Interviewer: The target is a cyclic nucleotide-binding domain-containing protein from unclassified Elusimicrobiota.

Target sequence: MESELDILDVKWAKEFFKKIDFLSQLSSQELTALIYKTRKINFKAGKTILFQGEFSNRLFIVEKGLVGIYISKESKKEKVAELAENHYFGEISLVQPVPASATVTAEVDSDILVIDKENLDELFATNPAALDIIHKKIEERNK

Starting minibinder: GIFKLEISAGVNNDNKIVFIVSVTPKSAETVYKIIDKYPKVKMYDHDEDEDNGEVRFAAQIDFTPENIKIAIDFVKEVIEKVEKEKEQ

Predicted structure:
């Protein structure tokens, strides 16, 4: 269920977005503007946030709950990781039009903050070091 | 009521065209029937999300010259038939 960020969500985001490496270079004004363009979506346990193969162009941030990362091979889904509160995913799609490498499922009721790529494009234009951080993550995953 | 039709398509690293189709629940049966009509289009996942009022389908077809026409026809048929249901 999509909803607006309440006061507690905004306070949480102000603390956590500073800790995200490619967002840490934002001024307080830029950070606040980004937070007001952020959406909140609740996913009940068992619901799919992102399908393997999906092109999303979104950054996903786990505000509450737990998500499982699943890779399908030979018609079998296998969990390869879990991400709890204070984690994010989908950042590669912000710089490359690539499909999701895994399915992401809510393991419990989870509140996910979602930032659409277009709301980050100004960040990348005025903070090119942020792109370097994301490109480094791409290189590390390809090793 | 609320109407939803979103389709994305793209080629993945396994050389497949992947479709993600999101519709309002009343159109879900229509999408199932269309997928069944296209034997080379294989559904590999789906999700019913009662709280968001949508059903989402993940399907794919091998990315070959022969299958590009099939992929286009599949997307066109989904759009045509689901949009018909908007007015019902």
């Amino acid at each position: 269920m999509e909803s607006e960020l309440d006061i507690l969500d905004v306070k949480w985001a102000k603390e956590f977005f500073k800790k995200i490496d490619f967002l840490s270079q934002l001024s307080s004004q830029e950070l606040t503007a980004l937070i007001y363009k952020t959406r909140k979506i609740n996913f009940k346990a068992g619901k799919t946030i992102l399908f393997q193969g999906e092109f999303s162009n979104r950054l996903f941030i786990v505000e509450k709950g737990l998500v499982g990362i699943y890779i399908s091979k030979e018609s079998k889904k296998e969990k390869v990781a879990e991400l709890a509160e204070n984690h994010y995913f989908g950042e590669i799609s912000l710089v490359q039009p690539v499909p999701a490498s895994a399915t992401v499922t809510a393991e419990v009721d989870s509140d996910i903050l979602v930032i659409d790529k277009e709301n980050l494009d100004e960040l990348f234009a005025t903070n090119p070091a942020a792109l370097d951080i994301i490109h480094k993550k791409i290189e590390e995953r390809n090793k | 009521g609320i109407f939803k039709l979103e389709i994305s398509a793209g080629v993945n690293n396994d050389n497949k065209i992947v479709f993600i189709v999101s519709v309002t629940p009343k159109s879900a049966e229509t999408v199932y029937k269309i997928i069944d009509k296209y034997p080379k289009v294989k559904m590999y996942d789906h999700d019913e999300d009662e709280d968001n009022g949508e059903v989402r389908f993940a399907a794919q077809i091998d990315f070959t010259p022969e299958n590009i026409k099939i992929a286009i026809d599949f997307v066109k048929e989904v759009i045509e038939k689901v949009e018909k249901e908007k007015e019902q």

Designer: Every structure and binding outcome here is a computed prediction, not a laboratory measurement.

Interviewer: The first step is D14Y/V18T/D47T. Binder D14 has no lasting contact, V18 rests on target G53, and D47 lies against target K47, T48 and F51. Should I expect binding to stay intact, or change?

Designer: Change, for the better, in the prediction, so this becomes the parent. Y14 stays free and T18 keeps the G53 contact. T47 hydrogen-bonds to the target's T48 backbone and still meets F51. Threonine suits strands, which may help, but this step cannot apportion credit.

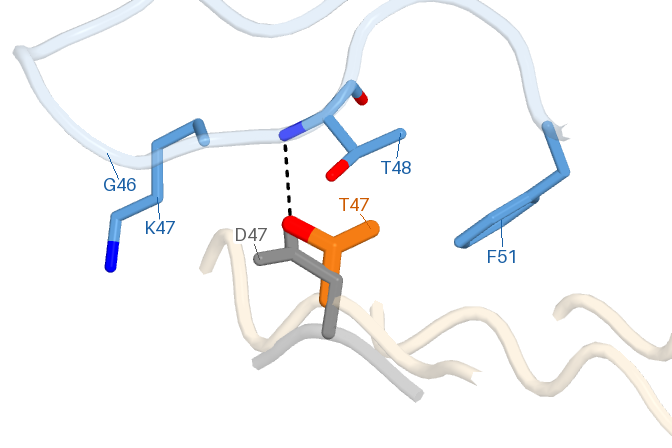
D47T near target G46, K47, T48 and F51, with the old side chain gray, the new one orange and target residues blue. These views use one predicted model apiece and draw its polar contacts as dashes; a bond that most other predictions lack is treated as absent in the text.

Interviewer: Binder N12 grazes target P99, T47 holds target T48 and F51, and N52 hydrogen-bonds to the backbone of target M1, E2 and N42. Does N12S/T47D/N52D leave binding intact?

Designer: No, it is predicted to impair binding. S12 settles against P99 and D47 forms a salt bridge with target K47, but D47 leaves F51 and D52 loses its backbone bonds. Those losses may outweigh the new charge pair.

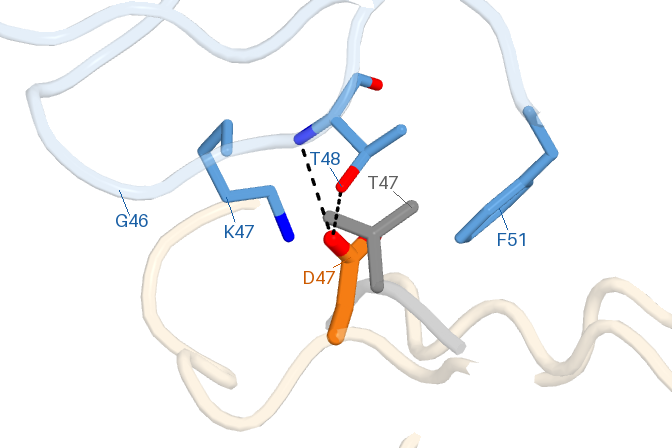
T47D beside target G46, K47, T48 and F51.

Interviewer: Binder R56 lies against target F51 and forms a salt bridge with target E54. What would you expect from R56Q?

Designer: Much weaker binding is predicted, and the model cannot place the binder reliably. Arginine can lay its long side chain along a ring while pairing with a carboxylate. Glutamine is shorter and neutral, so it probably cannot do both jobs.

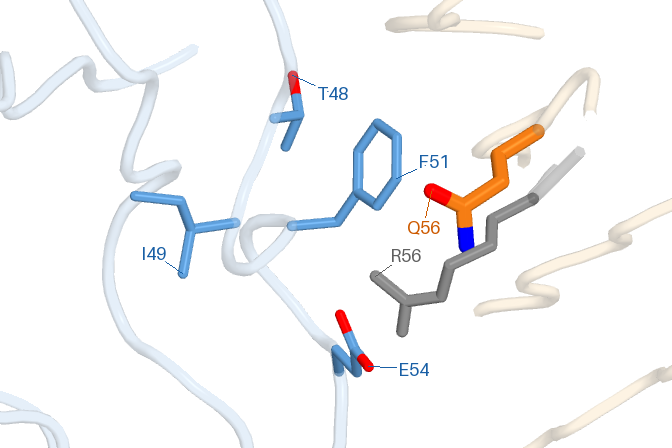
R56Q with target T48, I49, F51 and E54.

Interviewer: Binder G10 brushes target F55, E48 makes a backbone hydrogen bond to target K47, and D51 skims target M1 and K44. Would one expect G10E/E48Q/D51V to bind less well than the parent?

Designer: Yes, far weaker binding is predicted, with no dependable arrangement of the complex. Glutamate might crowd the space that glycine leaves near F55, but any of the replacements could be responsible.

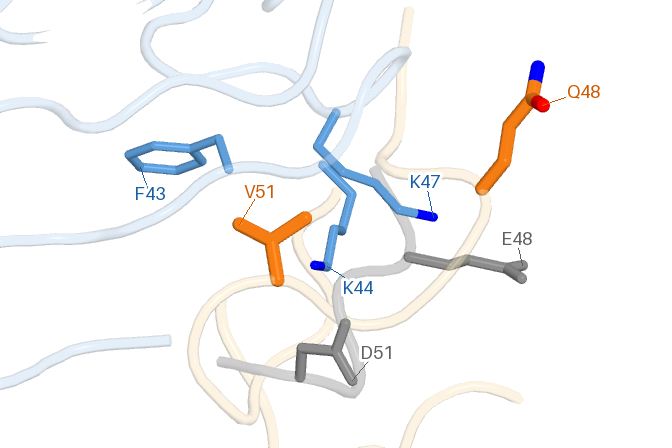
D51V and E48Q laid onto the parent's pose, near target F43, K44 and K47.

Interviewer: Binder D45 touches target F51 and pairs with target K77. Up, down or flat for D45Y?

Designer: Sharply down, by prediction, and no trustworthy pose emerges. Tyrosine removes the charge that complements K77, and its ring may be too bulky beside F51.

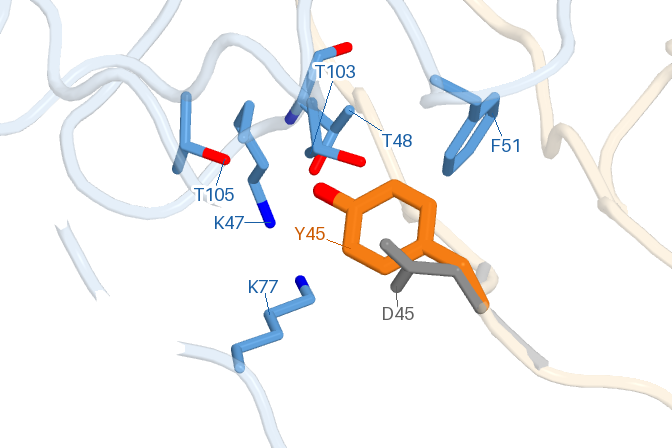
D45Y laid onto the parent's pose, among target K47, T48, F51, K77, T103 and T105.

Interviewer: Now T47D alone, replacing the binder threonine that meets target T48 and F51. Should I expect a change?

Designer: Yes, predicted binding gets worse. D47 keeps both contacts and the hydrogen bond to the T48 backbone, but binder N52 loses its bonds to target E2 and N42. Threonine may hold this strand and the following loop in better shape. This suggests D47T contributed to the first step's gain.

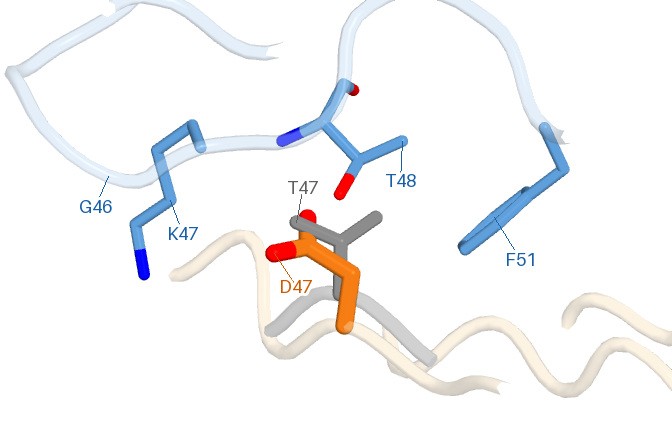
The lone T47D replacement beside target G46, K47, T48 and F51.

Interviewer: Binder N52 reaches the backbone of target M1, E2 and N42. Does N52S leave binding intact?

Designer: No, the modelled binding suffers badly. S52 has no persistent contact, and binder D49 comes away from target K47. Asparagine's amide can both donate and accept hydrogen bonds, and serine is probably too short to stand in for it.

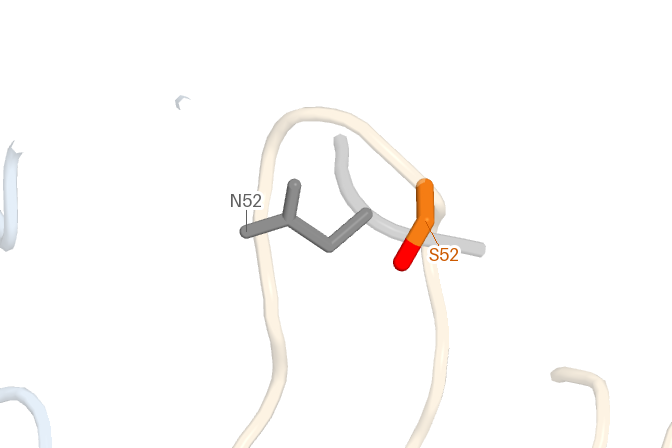
N52S, with the parent laid onto the new pose and no target residue close enough to draw.

Interviewer: Binder K16, in the second strand, has no regular partner on the target. What would you expect from K16Y?

Designer: Stronger binding is predicted, and this becomes the parent. Y16 lies against target K73 and hydrogen-bonds to the target's E74 backbone. An aromatic ring plausibly suits that lysine's hydrocarbon stem better than another positive charge does. The binder also shifts, so its E6 and S8 bond to the backbone of target F55 and G53 respectively, while its N52 lets go of target M1.

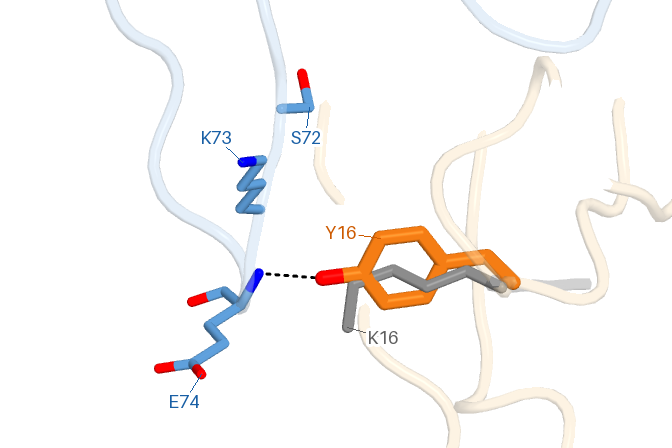
K16Y near target S72, K73 and E74, with the earlier binder laid onto the new pose.

Interviewer: Binder I20 sits against target F51, G53 and E54. Would one expect I20Q to bind less well?

Designer: Yes, much weaker binding is expected, and the binder's position becomes uncertain. Isoleucine offers a compact, nonpolar surface to F51. A polar amide there would probably be shielded from water without gaining a partner.

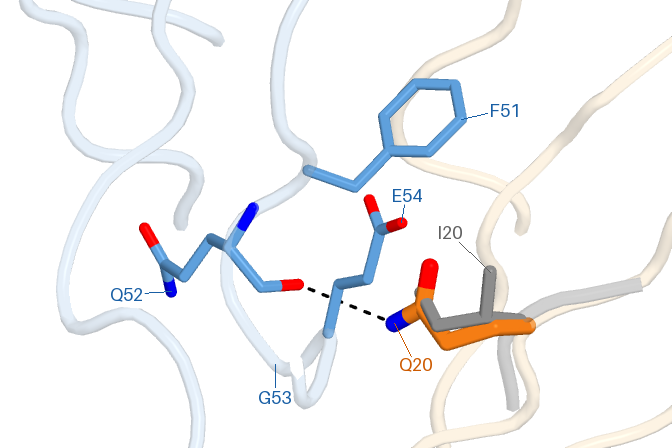
I20Q facing target F51, Q52, G53 and E54.

Interviewer: Binder F57 only just reaches target F51. Up, down or flat for F57E?

Designer: Steeply down, as computed. E57 makes no lasting contact, and binder E6 no longer lies against target F55. Such small contact changes explain little. Strand side chains alternate, and binder R56 and A58 face the target, so F57 probably points into the binder's core, where a charge would be disruptive.

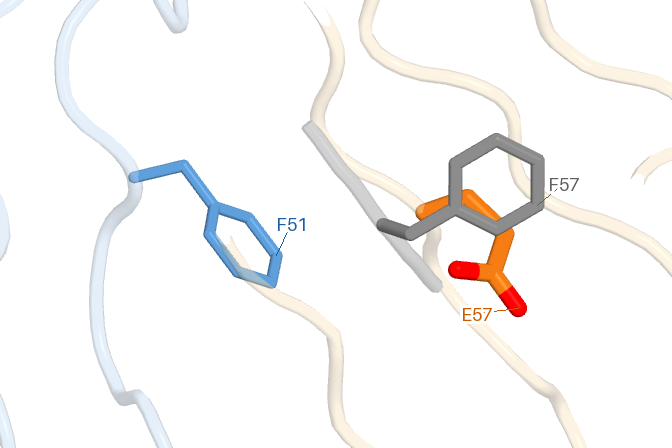
F57E and target F51.

Interviewer: In this parent, binder E6 bonds to the target's F55 backbone, Y14 rests against target Q52, I71 and K73, and E48 has its backbone bond to target K47. Should I expect E6G/Y14A/E48L to change binding?

Designer: Yes, greatly for the worse in the model, which finds no convincing placement. Glycine and alanine strip away two contacting side chains, and glycine may also loosen the first strand. Their effects cannot be separated from that of E48L.

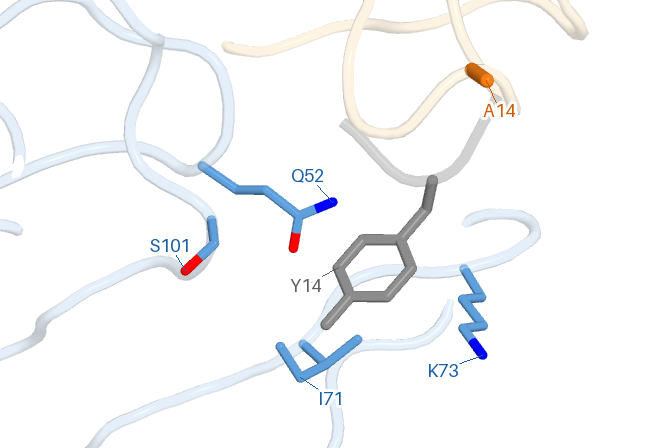
Y14A laid onto the parent's pose, near target Q52, I71, K73 and S101.

Interviewer: Binder D51, in a loop, has only a glancing contact with target M1. Does D51W leave binding intact?

Designer: No, it severely impairs predicted binding. W51 finds target I41 and F43, but binder E48 loses its backbone bond to target K47, and binder D45 no longer lies against target K77. Accommodating the large ring may pull the adjoining strand out of position.

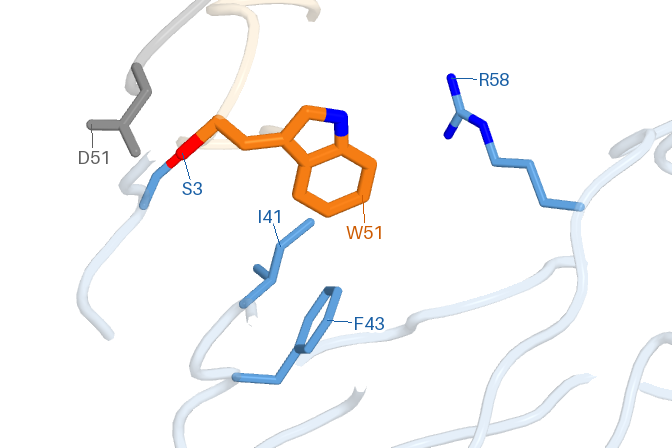
D51W near target S3, I41, F43 and R58, with the parent laid onto the new pose.

Interviewer: Binder N12 skims target V98 through S101, Y14 meets target Q52, I71 and K73, and T47 meets target T48 and F51. What would you expect from N12S/Y14K/T47D?

Designer: The model predicts far weaker binding. S12 touches P99, K14 finds no partner, and D47 keeps only T48. The binder moves, breaking the hydrogen bonds from its E6 and S8. Lysine may be repelled by target K73, though T47D was already unfavorable alone in an earlier parent.

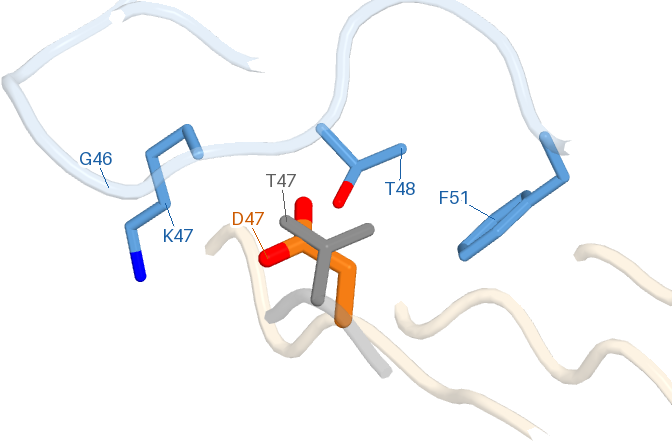
T47D from this combination, beside target G46, K47, T48 and F51.

Interviewer: Back to binder D51 and its light touch on target M1. Would one expect D51T to bind less well?

Designer: No, comparable binding is predicted, and the parent stays. T51 rests against M1 and binder N12 gains a bond to the target's P99 backbone, while binder D45 loses some contact with target K77. This loop position seems to need no charge, and to tolerate a small side chain better than a bulky one.

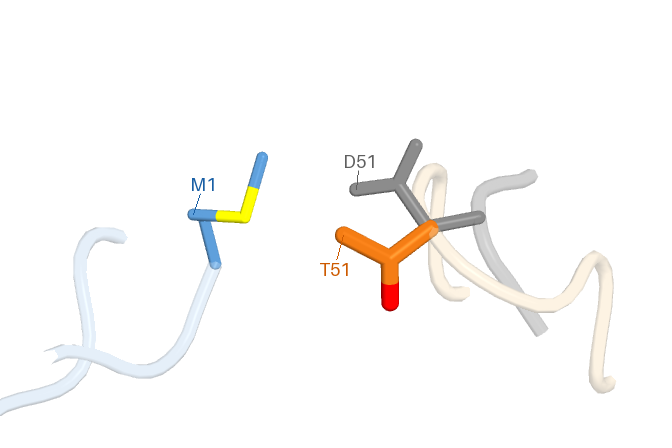
D51T next to target M1.

Interviewer: Binder E48 hydrogen-bonds through its backbone to target K47. Up, down or flat for E48P?

Designer: Down a long way, in the prediction. P48 touches K47, but the hydrogen bond is gone. Binder T47, Y44 and E6 also lose close contact with target F51, Q52 and F55, respectively. Proline lacks a backbone NH and bends strands, which probably explains why the damage spreads.

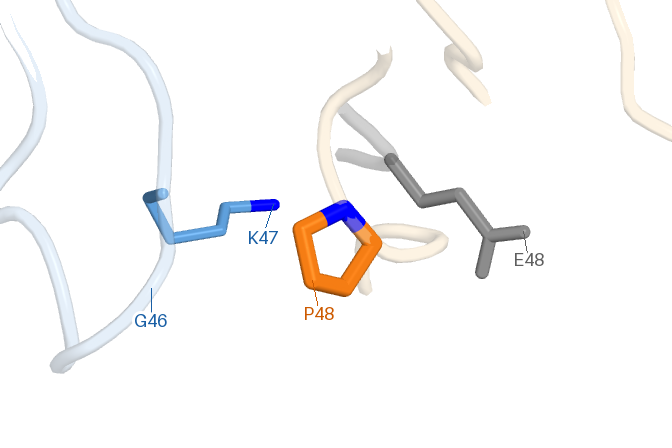
E48P beside target G46 and K47.

Interviewer: Binder Y16 engages target K73 and E74, T47 engages target T48 and F51, and A58 also touches F51. Should I expect Y16R/T47E/A58D to leave binding intact?

Designer: No, expect a large change for the worse, with no credible modelled complex. It puts a positive charge near K73 and two negative charges beside the nonpolar F51 ring. Each looks unfavorable, but none is isolated here.

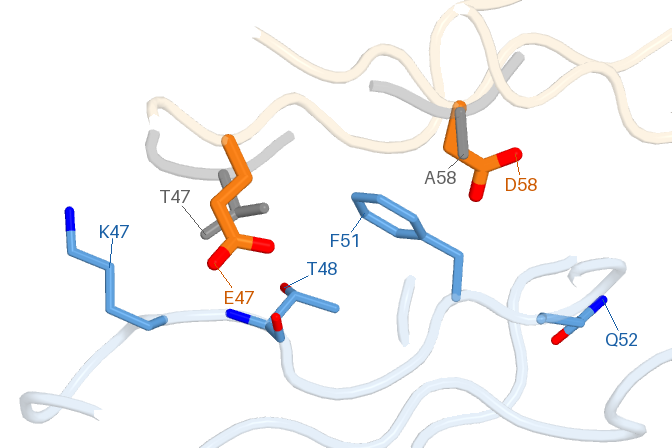
T47E and A58D laid onto the parent's pose, near target K47, T48, F51 and Q52.

Interviewer: Binder V41 sits in a loop and makes no sustained contact with the target. Does V41I leave binding intact?

Designer: Yes, and it improves predicted binding, so it is carried forward. I41 stays off the target too, and binder D45 loses some close contact with target K77 while keeping the salt bridge. The contacts don't explain the gain, though the extra carbon might fill space within the binder.

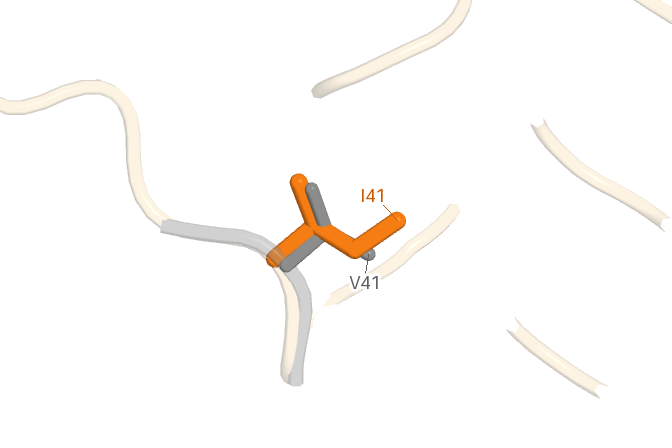
V41I, with no target residue near enough to draw.

Interviewer: Which design comes out best overall?

Designer: That one, carrying D14Y/K16Y/V18T/V41I/D47T. Its predicted binding is far better than the starting design's, and its interface is modelled with confidence.

Final sequence: GIFKLEISAGVNNYNYITFIVSVTPKSAETVYKIIDKYPKIKMYDHTEDEDNGEVRFAAQIDFTPENIKIAIDFVKEVIEKVEKEKEQ

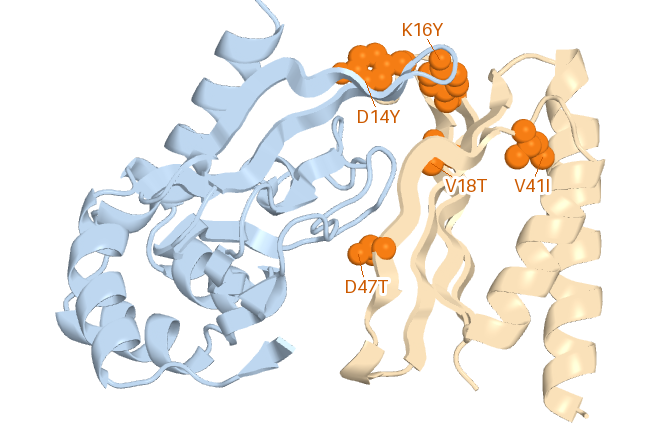
The final complex, with the target pale blue, the binder pale orange and side chains that differ from the start as orange spheres.

Interviewer: So what does this target want from a binder?

Designer: The predictions favor a sheet that covers target F51 with binder I20, D45, T47, R56 and A58. Position 20 prefers a nonpolar side chain, and 47 prefers threonine to aspartate. An acid at 45 complements target K77, and arginine at 56 complements target E54.

They also favor tyrosine at binder 16 against target K73, and probably at 14, though that position was never changed alone. Around this, binder E6, S8, N12, Y44 and E48 hydrogen-bond to the target's backbone. Away from the contacts, the binder does better with phenylalanine than glutamate at 57, and with isoleucine than valine at 41.

The changes to avoid, by these predictions, are a polar replacement at 20, bulky rings at 45 or 51, proline at 48 and, at least in the earlier pose, serine at 52. A new contact is seldom enough when it costs existing hydrogen bonds or the cover over target F51.